Designing a minibinder against Gll0366

The target is the Gll0366 protein from Gloeobacterales: MNATGMQNKVRAGSAARVTPETPMVFEWQDRQIAVFNIEGRFCALDNLCPHKEAPLVDGKPVFEAGQMWVSCPWHRFLFDPATGRCDRSGFDTRAYPVTIEAGELYVWVC

The starting binder is a 70-residue minibinder: QLSDAEREKIIEALIAYIAKAIKNAKNDKAAKKAIKKIARELQRLIFRLKSKKLKKKYKKIAKELMKGLP

Predicted complex (target, then binder):
């Protein structure tokens, strides 16, 4: 909830549709947002990799250095699914909080 | 609202533009940034294609195209 009480979440779709093998992408205004299921936790990131605009939804998550990462399919840039931090300096992306309400995923875009 | 045929025409024009722009960019950082902005729009058009066959085709082409950007 923002400071004014206005809703700043977007309904992304049914949580059942997003499995570890089946991430999703939706558009919000001028953004393309990818939603991943990482070991049962839902995470959302900007879909287009800041390196060369590869679609992150097409990568396979990887386990490395003690955690799961969203992986860019072109050059294997790794993104922390909770924070958007990249394993390579200068390429962090935006992560979005995700909540589940009555089986529906909501992505918090503000 | 665009059909896949209309989107494909725009996609092909962007691919041709990016290919020429990559050849001319060399080490120019501003040119590389401009190409990435256009590549972002290319990816959005590819995502909006309804045909899975066309999506697969242009995702592969976009990947090969962007290999040329240093």
């Amino acid at each position: 909830m923002n400071a004014t009480g206005m809703q700043n979440k977007v309904r992304a779709g049914s949580a059942a549709r997003v499995t570890p093998e089946t991430p999703m992408v939706f558009e919000w205004q001028d953004r393309q947002i990818a939603v991943f299921n990482i070991e049962g936790r839902f995470c959302a990131l900007d879909n287009l990799c800041p390196h060369k605009e590869a679609p992150l939804v097409d990568g396979k998550p990887v386990f490395e250095a003690g955690q799961m990462w969203v992986s860019c399919p072109w050059h294997r840039f790794l993104f922390d699914p909770a924070t958007g931090r990249c394993d390579r300096s200068g390429f962090d992306t935006r992560a979005y909080p995700v909540t589940i309400e009555a089986g529906e995923l909501y992505v918090w875009v503000c | 609202q665009l059909s896949d045929a209309e989107r494909e025409k725009i996609i092909e024009a962007l691919i041709a533009y990016i290919a020429k722009a990559i050849k001319n960019a060399k080490n120019d950082k501003a040119a590389k940034k401009a190409i990435k902005k256009i590549a972002r729009e290319l990816q959005r058009l590819i995502f909006r294609l309804k045909s899975k066959k066309l999506k697969k085709k242009y995702k592969k082409i976009a990947k090969e195209l962007m290999k040329g950007l240093p």

All structures and binding effects described here are computed, so however plausible they seem, none has been measured.

1. Is K33->A likely to hurt the interaction with the target? No, predicted binding stays about the same. Binder K33, on helix 2, has no steady contact with the target, and neither does the alanine. The starting design remains the reference, meaning the best design so far.

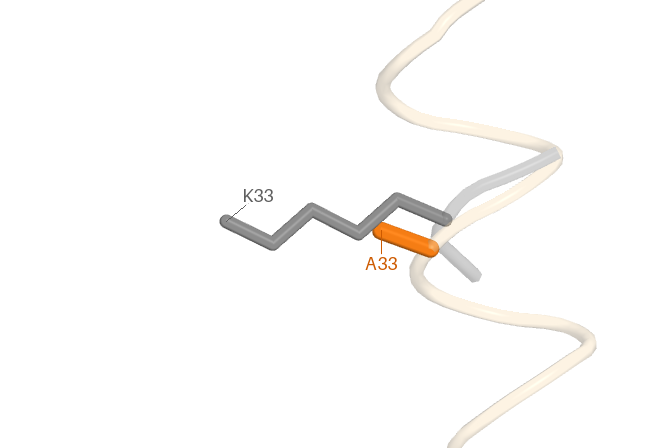
K33->A is shown with no target residue near enough to draw, in a scheme where old side chains are gray, new ones orange and target residues blue. In every panel, a dashed line is a polar contact in that particular model; the text follows the consensus of the predictions, so the two can differ.

2. Do A39->F, R40->G and M66->K together bring about stronger binding than the reference? No, predicted binding weakens. On binder helix 2, A39 grazes target E53, while R40 lies against target L48 and forms a salt bridge with E53. On helix 3, binder M66 rests on target W74. The candidate cannot be placed reliably, so its contacts are unknown. Glycine cannot keep the salt bridge, but any of the replacements could contribute to the loss.

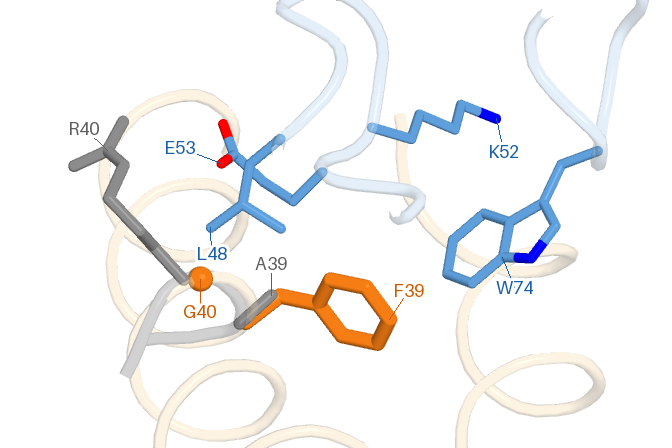
R40->G and A39->F are laid onto the reference pose, with target L48, K52, E53 and W74.

3. Imagine a binder that differs from the reference only by R40->M. How would its affinity compare? It is predicted to be lower, and the binding position becomes uncertain. Methionine could mimic the hydrocarbon stretch of arginine beside target L48, but it has no charge to offer target E53. This suggests that the salt bridge matters. R40 stays.

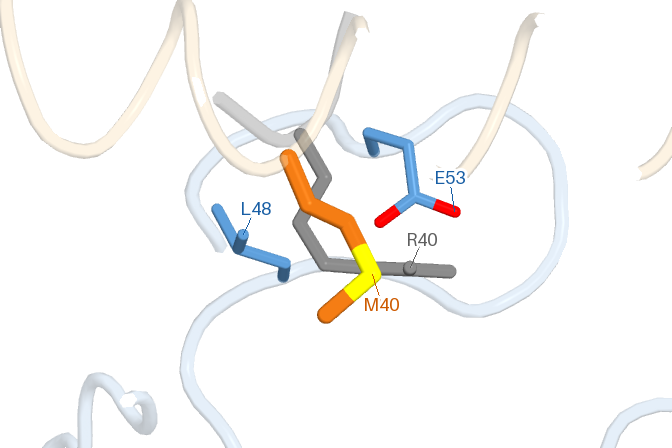
R40->M is shown with target L48 and E53.

4. What is the net effect of K59->R? The prediction is a net loss in binding. Binder K59, on helix 3, forms a salt bridge with target D58, whereas the arginine candidate has no dependable placement. The positive charge is preserved, so charge alone does not explain the result. Perhaps lysine's slimmer tip suits the site better.

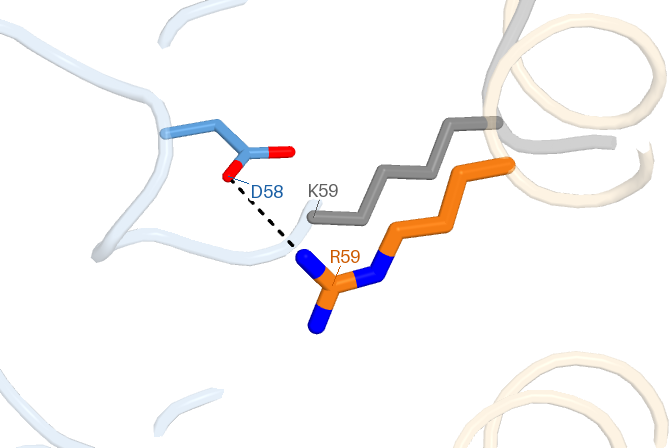
K59->R is shown with target D58.

5. Does F47->L leave binding increased, decreased or unchanged? Predicted binding is increased. Binder F47, on helix 2, sits against target strand residues V25, E27 and Q32, and leucine keeps the same partners. Binder R44 also gains a salt bridge with target E27. The smaller hydrophobic side chain may fit this partly polar patch more easily and let the neighboring charges meet. This candidate becomes the reference.

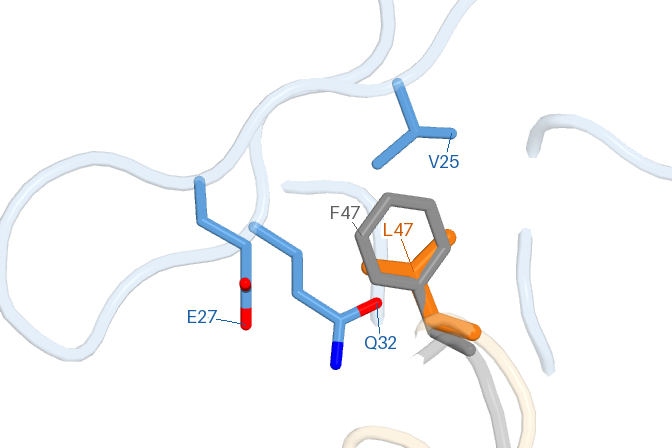
F47->L is shown with target V25, E27 and Q32.

6. Is the K36->Y candidate worse at binding than the reference? Yes, it is predicted to be far worse. From helix 2, binder K36 hydrogen-bonds to the backbone of target P50 and H51 and leans against target E53. With tyrosine, no reliable arrangement emerges. Lysine's flexible, charged tip is well suited to backbone carbonyls, and a rigid ring probably cannot take over that role.

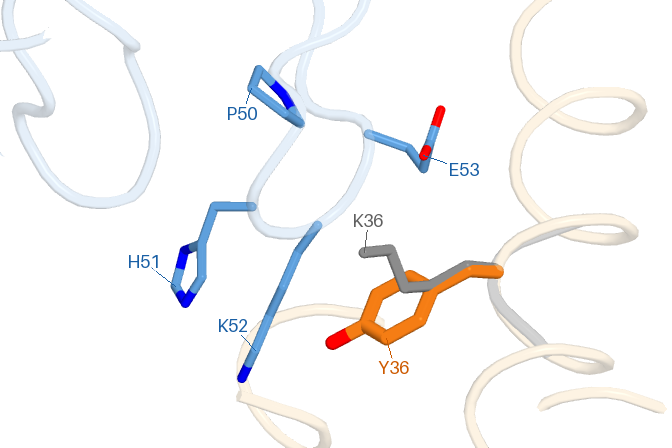
K36->Y is laid onto the reference pose, with target P50, H51, K52 and E53.

7. Are R44->Y and L47->R likely to hurt the interaction? Yes, the predicted damage is large. Binder R44, on helix 2, pairs with target E27, touches target D30 and hydrogen-bonds to its backbone. Binder L47 covers target V25, E27 and Q32. The candidate's position is too uncertain to read new contacts. Putting a charge against the hydrophobic V25 could be costly, though the two replacements cannot be judged separately.

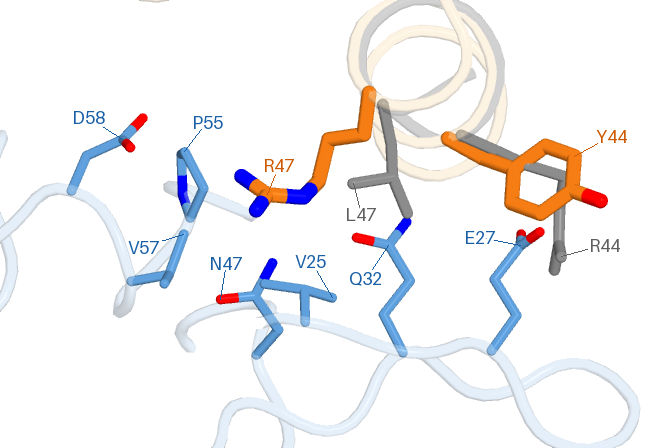
R44->Y and L47->R are laid onto the reference pose, with target V25, E27, Q32, N47, P55, V57 and D58.

8. Do R48->M and L69->F bring about stronger binding? No, predicted binding weakens sharply, and the model cannot settle on a placement. In the reference, binder R48 on helix 2 forms a salt bridge with target E27. Binder L69, in the terminal loop, uses its backbone to hydrogen-bond to target K52. Losing the charge pair, adding a bulky ring, or both may be responsible.

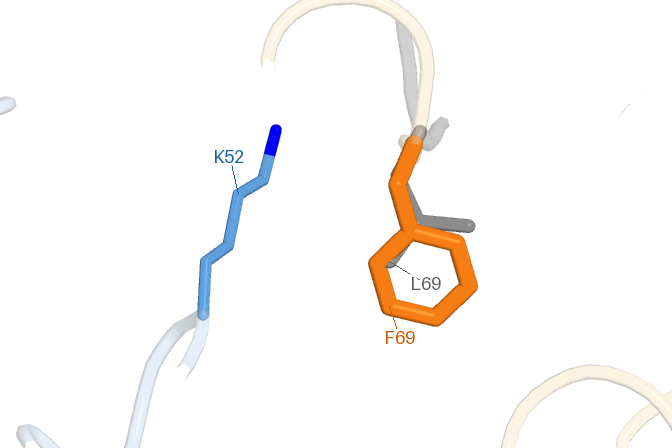
L69->F is shown with target K52.

9. Suppose the binder differs from the reference only by Q43->M and R48->Y. How would its affinity compare? It is expected to be much lower, with no trustworthy picture of the complex. Binder Q43, on helix 2, touches target L48 and hydrogen-bonds to the backbone of target E53. Methionine lacks glutamine's amide, and tyrosine cannot reproduce the salt bridge from binder R48 to target E27. Both candidates lacking R48 fare badly, although neither isolates it.

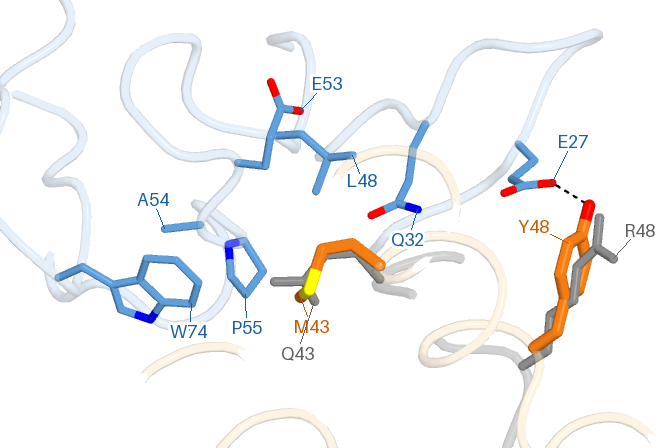
Q43->M and R48->Y are shown with target E27, Q32, L48, E53, A54, P55 and W74.

10. What is the net effect of I15->V with L69->M? The prediction is a large gain in binding. Binder position 15, on helix 1, has no steady target contact before or after. Binder M69 keeps the backbone hydrogen bond to target K52 and now also nestles against that residue. Binder K67 gains contact with target W74 and H75, while the salt bridge from binder R44 to target E27 is lost. Flexible methionine may help seat the binder's tail, but valine could contribute indirectly. Both replacements enter the reference.

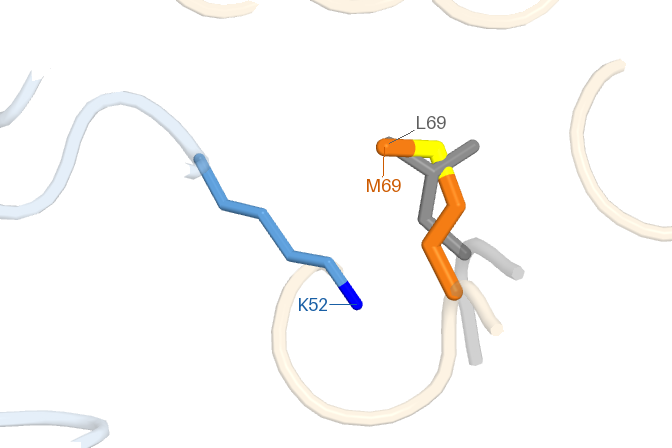
L69->M is shown with target K52.

11. With K9->A and A39->M, is binding increased, decreased or unchanged? Predicted binding is greatly decreased, and the placement becomes unreliable. Binder K9, on helix 1, makes no steady target contact, while binder A39 now sits against target E53. Methionine may crowd that spot, as phenylalanine may have done earlier, but neither is tested alone.

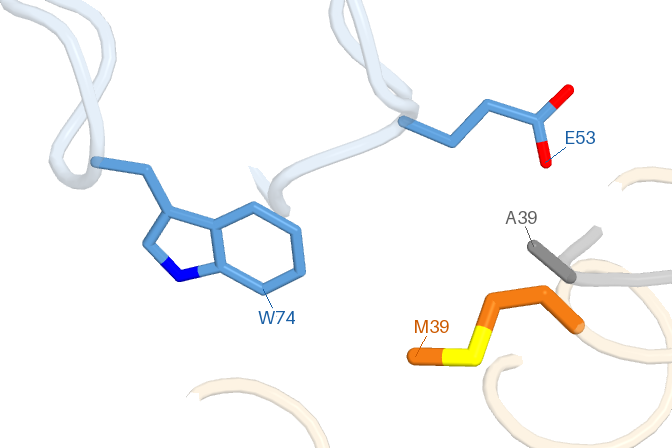
A39->M is shown with target E53 and W74.

12. Is the K36->L candidate a worse binder than the reference? Yes, the prediction is far worse. Leucine still touches target E53 and adds contact with target K52, but the hydrogen bonds to the backbone of target P50 and H51 disappear. Binder K67 also loses its hold on target W74 and H75. Together with the tyrosine result, this suggests that bulk cannot substitute for lysine's charged tip at position 36.

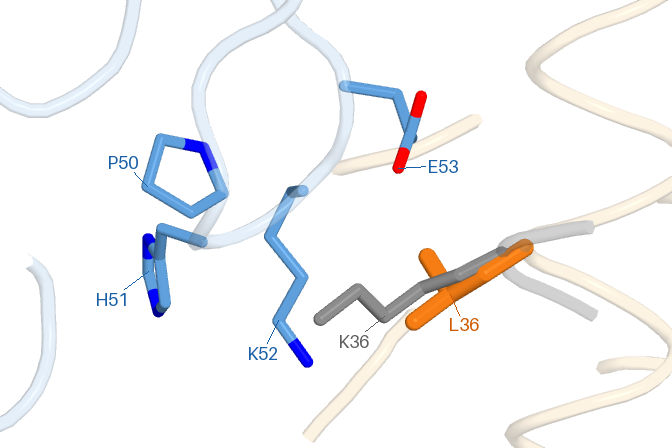
K36->L is shown with target P50, H51, K52 and E53.

13. Would Y17->E, K26->G and L49->V be likely to hurt the interaction? No, they are predicted to help. Binder position 17 lies on helix 1, and positions 26 and 49 lie in loops. None touches the target steadily before or after, so contacts do not explain the gain. An effect on the binder's own shape is possible. All three are carried forward.

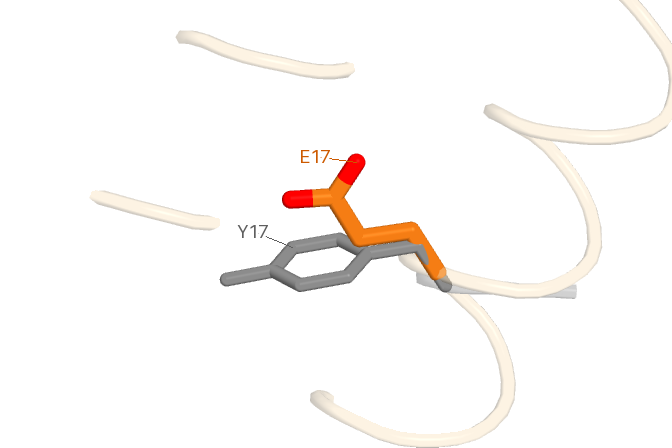
Y17->E is shown with no target residue close enough to draw.

14. Do R44->W, K67->L and M69->Q bring about stronger binding? No, predicted binding roughly matches the reference. Binder R44, which again pairs with target E27 in this reference, gives up that salt bridge and its hydrogen bond to the target D30 backbone. Tryptophan instead spreads across target E27, D30, R31 and Q32. Binder L67 keeps contact with target W74 and a backbone hydrogen bond to target H75, but no longer rests against H75. Binder Q69 touches target K52 without the backbone bond. Elsewhere, binder K63 gains a hydrogen bond to the target P73 backbone, and binder K36 loses its bond to target H51. Gains and losses may cancel, and the reference stands.

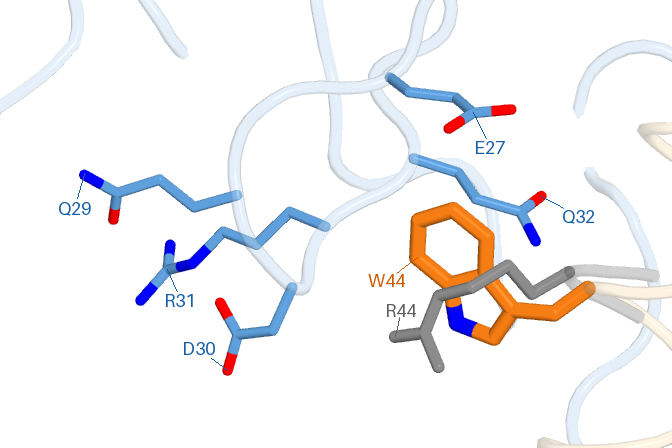
R44->W is shown with target E27, Q29, D30, R31 and Q32.

15. Picture the reference with only R40->I and K59->E changed. How would its affinity compare? It is predicted to be much lower, with no dependable binding position. Isoleucine cannot form the salt bridge that binder R40 makes with target E53. Glutamate puts a negative charge where binder K59 pairs with the likewise negative target D58. Both plausibly hurt, though their shares are unknown.

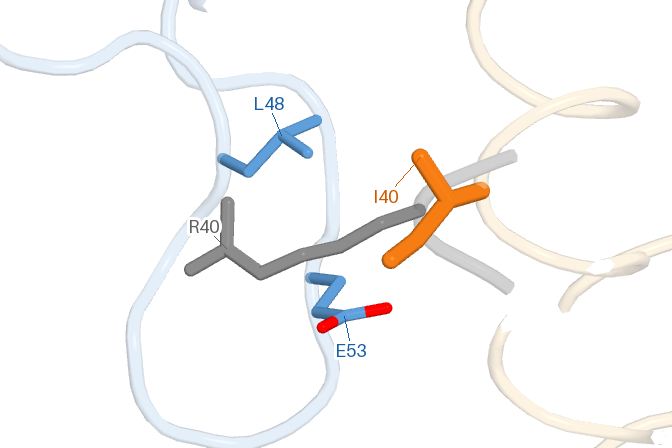
R40->I is shown with target L48 and E53.

16. What is the net effect of K67->D? The prediction is a net gain in binding. On helix 3, binder K67 lies against target W74 and H75 and hydrogen-bonds to H75 through its backbone. Aspartate trades these contacts for a side-chain hydrogen bond to H75. Binder A62 now meets target W74, and binder M66 gains contact and a backbone hydrogen bond with target K52, although binder K36 loses its bond to target H51. A short acceptor suits histidine and may let helix 3 settle closer. This candidate becomes the reference.

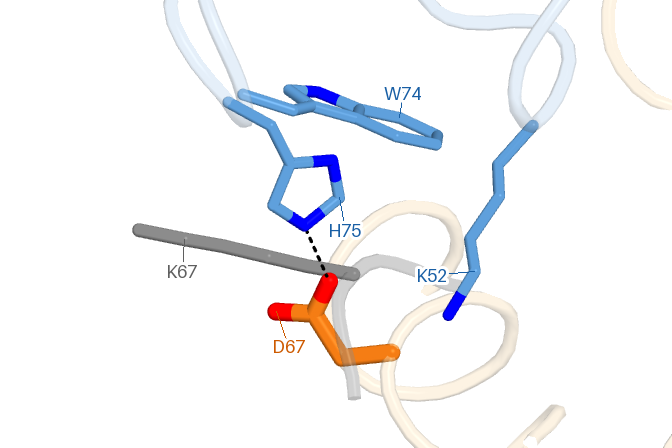
K67->D is shown with target K52, W74 and H75.

The best design overall carries I15->V, Y17->E, K26->G, F47->L, L49->V, K67->D and L69->M. It has a confidently modelled interface and is predicted to bind far better than the start.

Its sequence is: QLSDAEREKIIEALVAEIAKAIKNAGNDKAAKKAIKKIARELQRLILRVKSKKLKKKYKKIAKELMDGMP

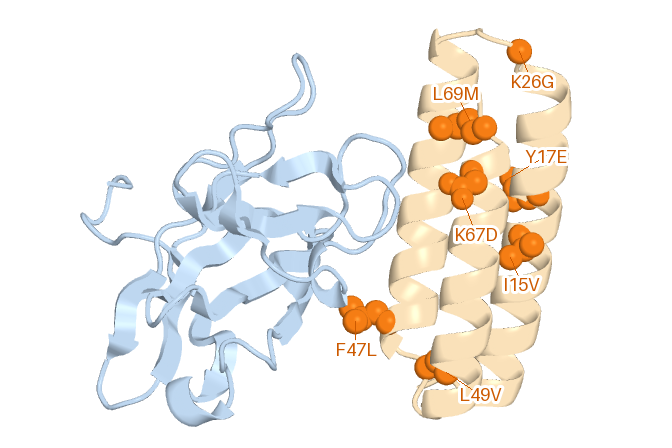
The whole final complex is shown with the target in pale blue, the binder in pale orange and the side chains that differ from the start as orange spheres.

What does this target want from a binder? Along binder helix 2, the predictions favor lysine at 36 for the target backbone around P50, and arginine at 40 for target L48 and E53. They prefer leucine to phenylalanine at 47, over target V25, E27 and Q32. They also support a small residue at 39, glutamine at 43 for the target E53 backbone, and arginine at 48 for target E27, though these three are only tested in combinations. Binder position 44 appears more negotiable.

Along binder helix 3 and the tail, the predictions favor lysine at 59 for target D58 and aspartate at 67 for target H75. Binder A62, K63 and M66 supply hydrocarbon surface for target W74, while binder M66 and M69 hold target K52 through close contact and backbone hydrogen bonds.

The predictions argue against trading the charged tips at binder positions 36 and 40 for hydrophobic groups, and against assuming that arginine can stand in for lysine at 59. More tentatively, they disfavor bulk at 39, a charge at 47, loss of the charge at 48 and an acid facing target D58.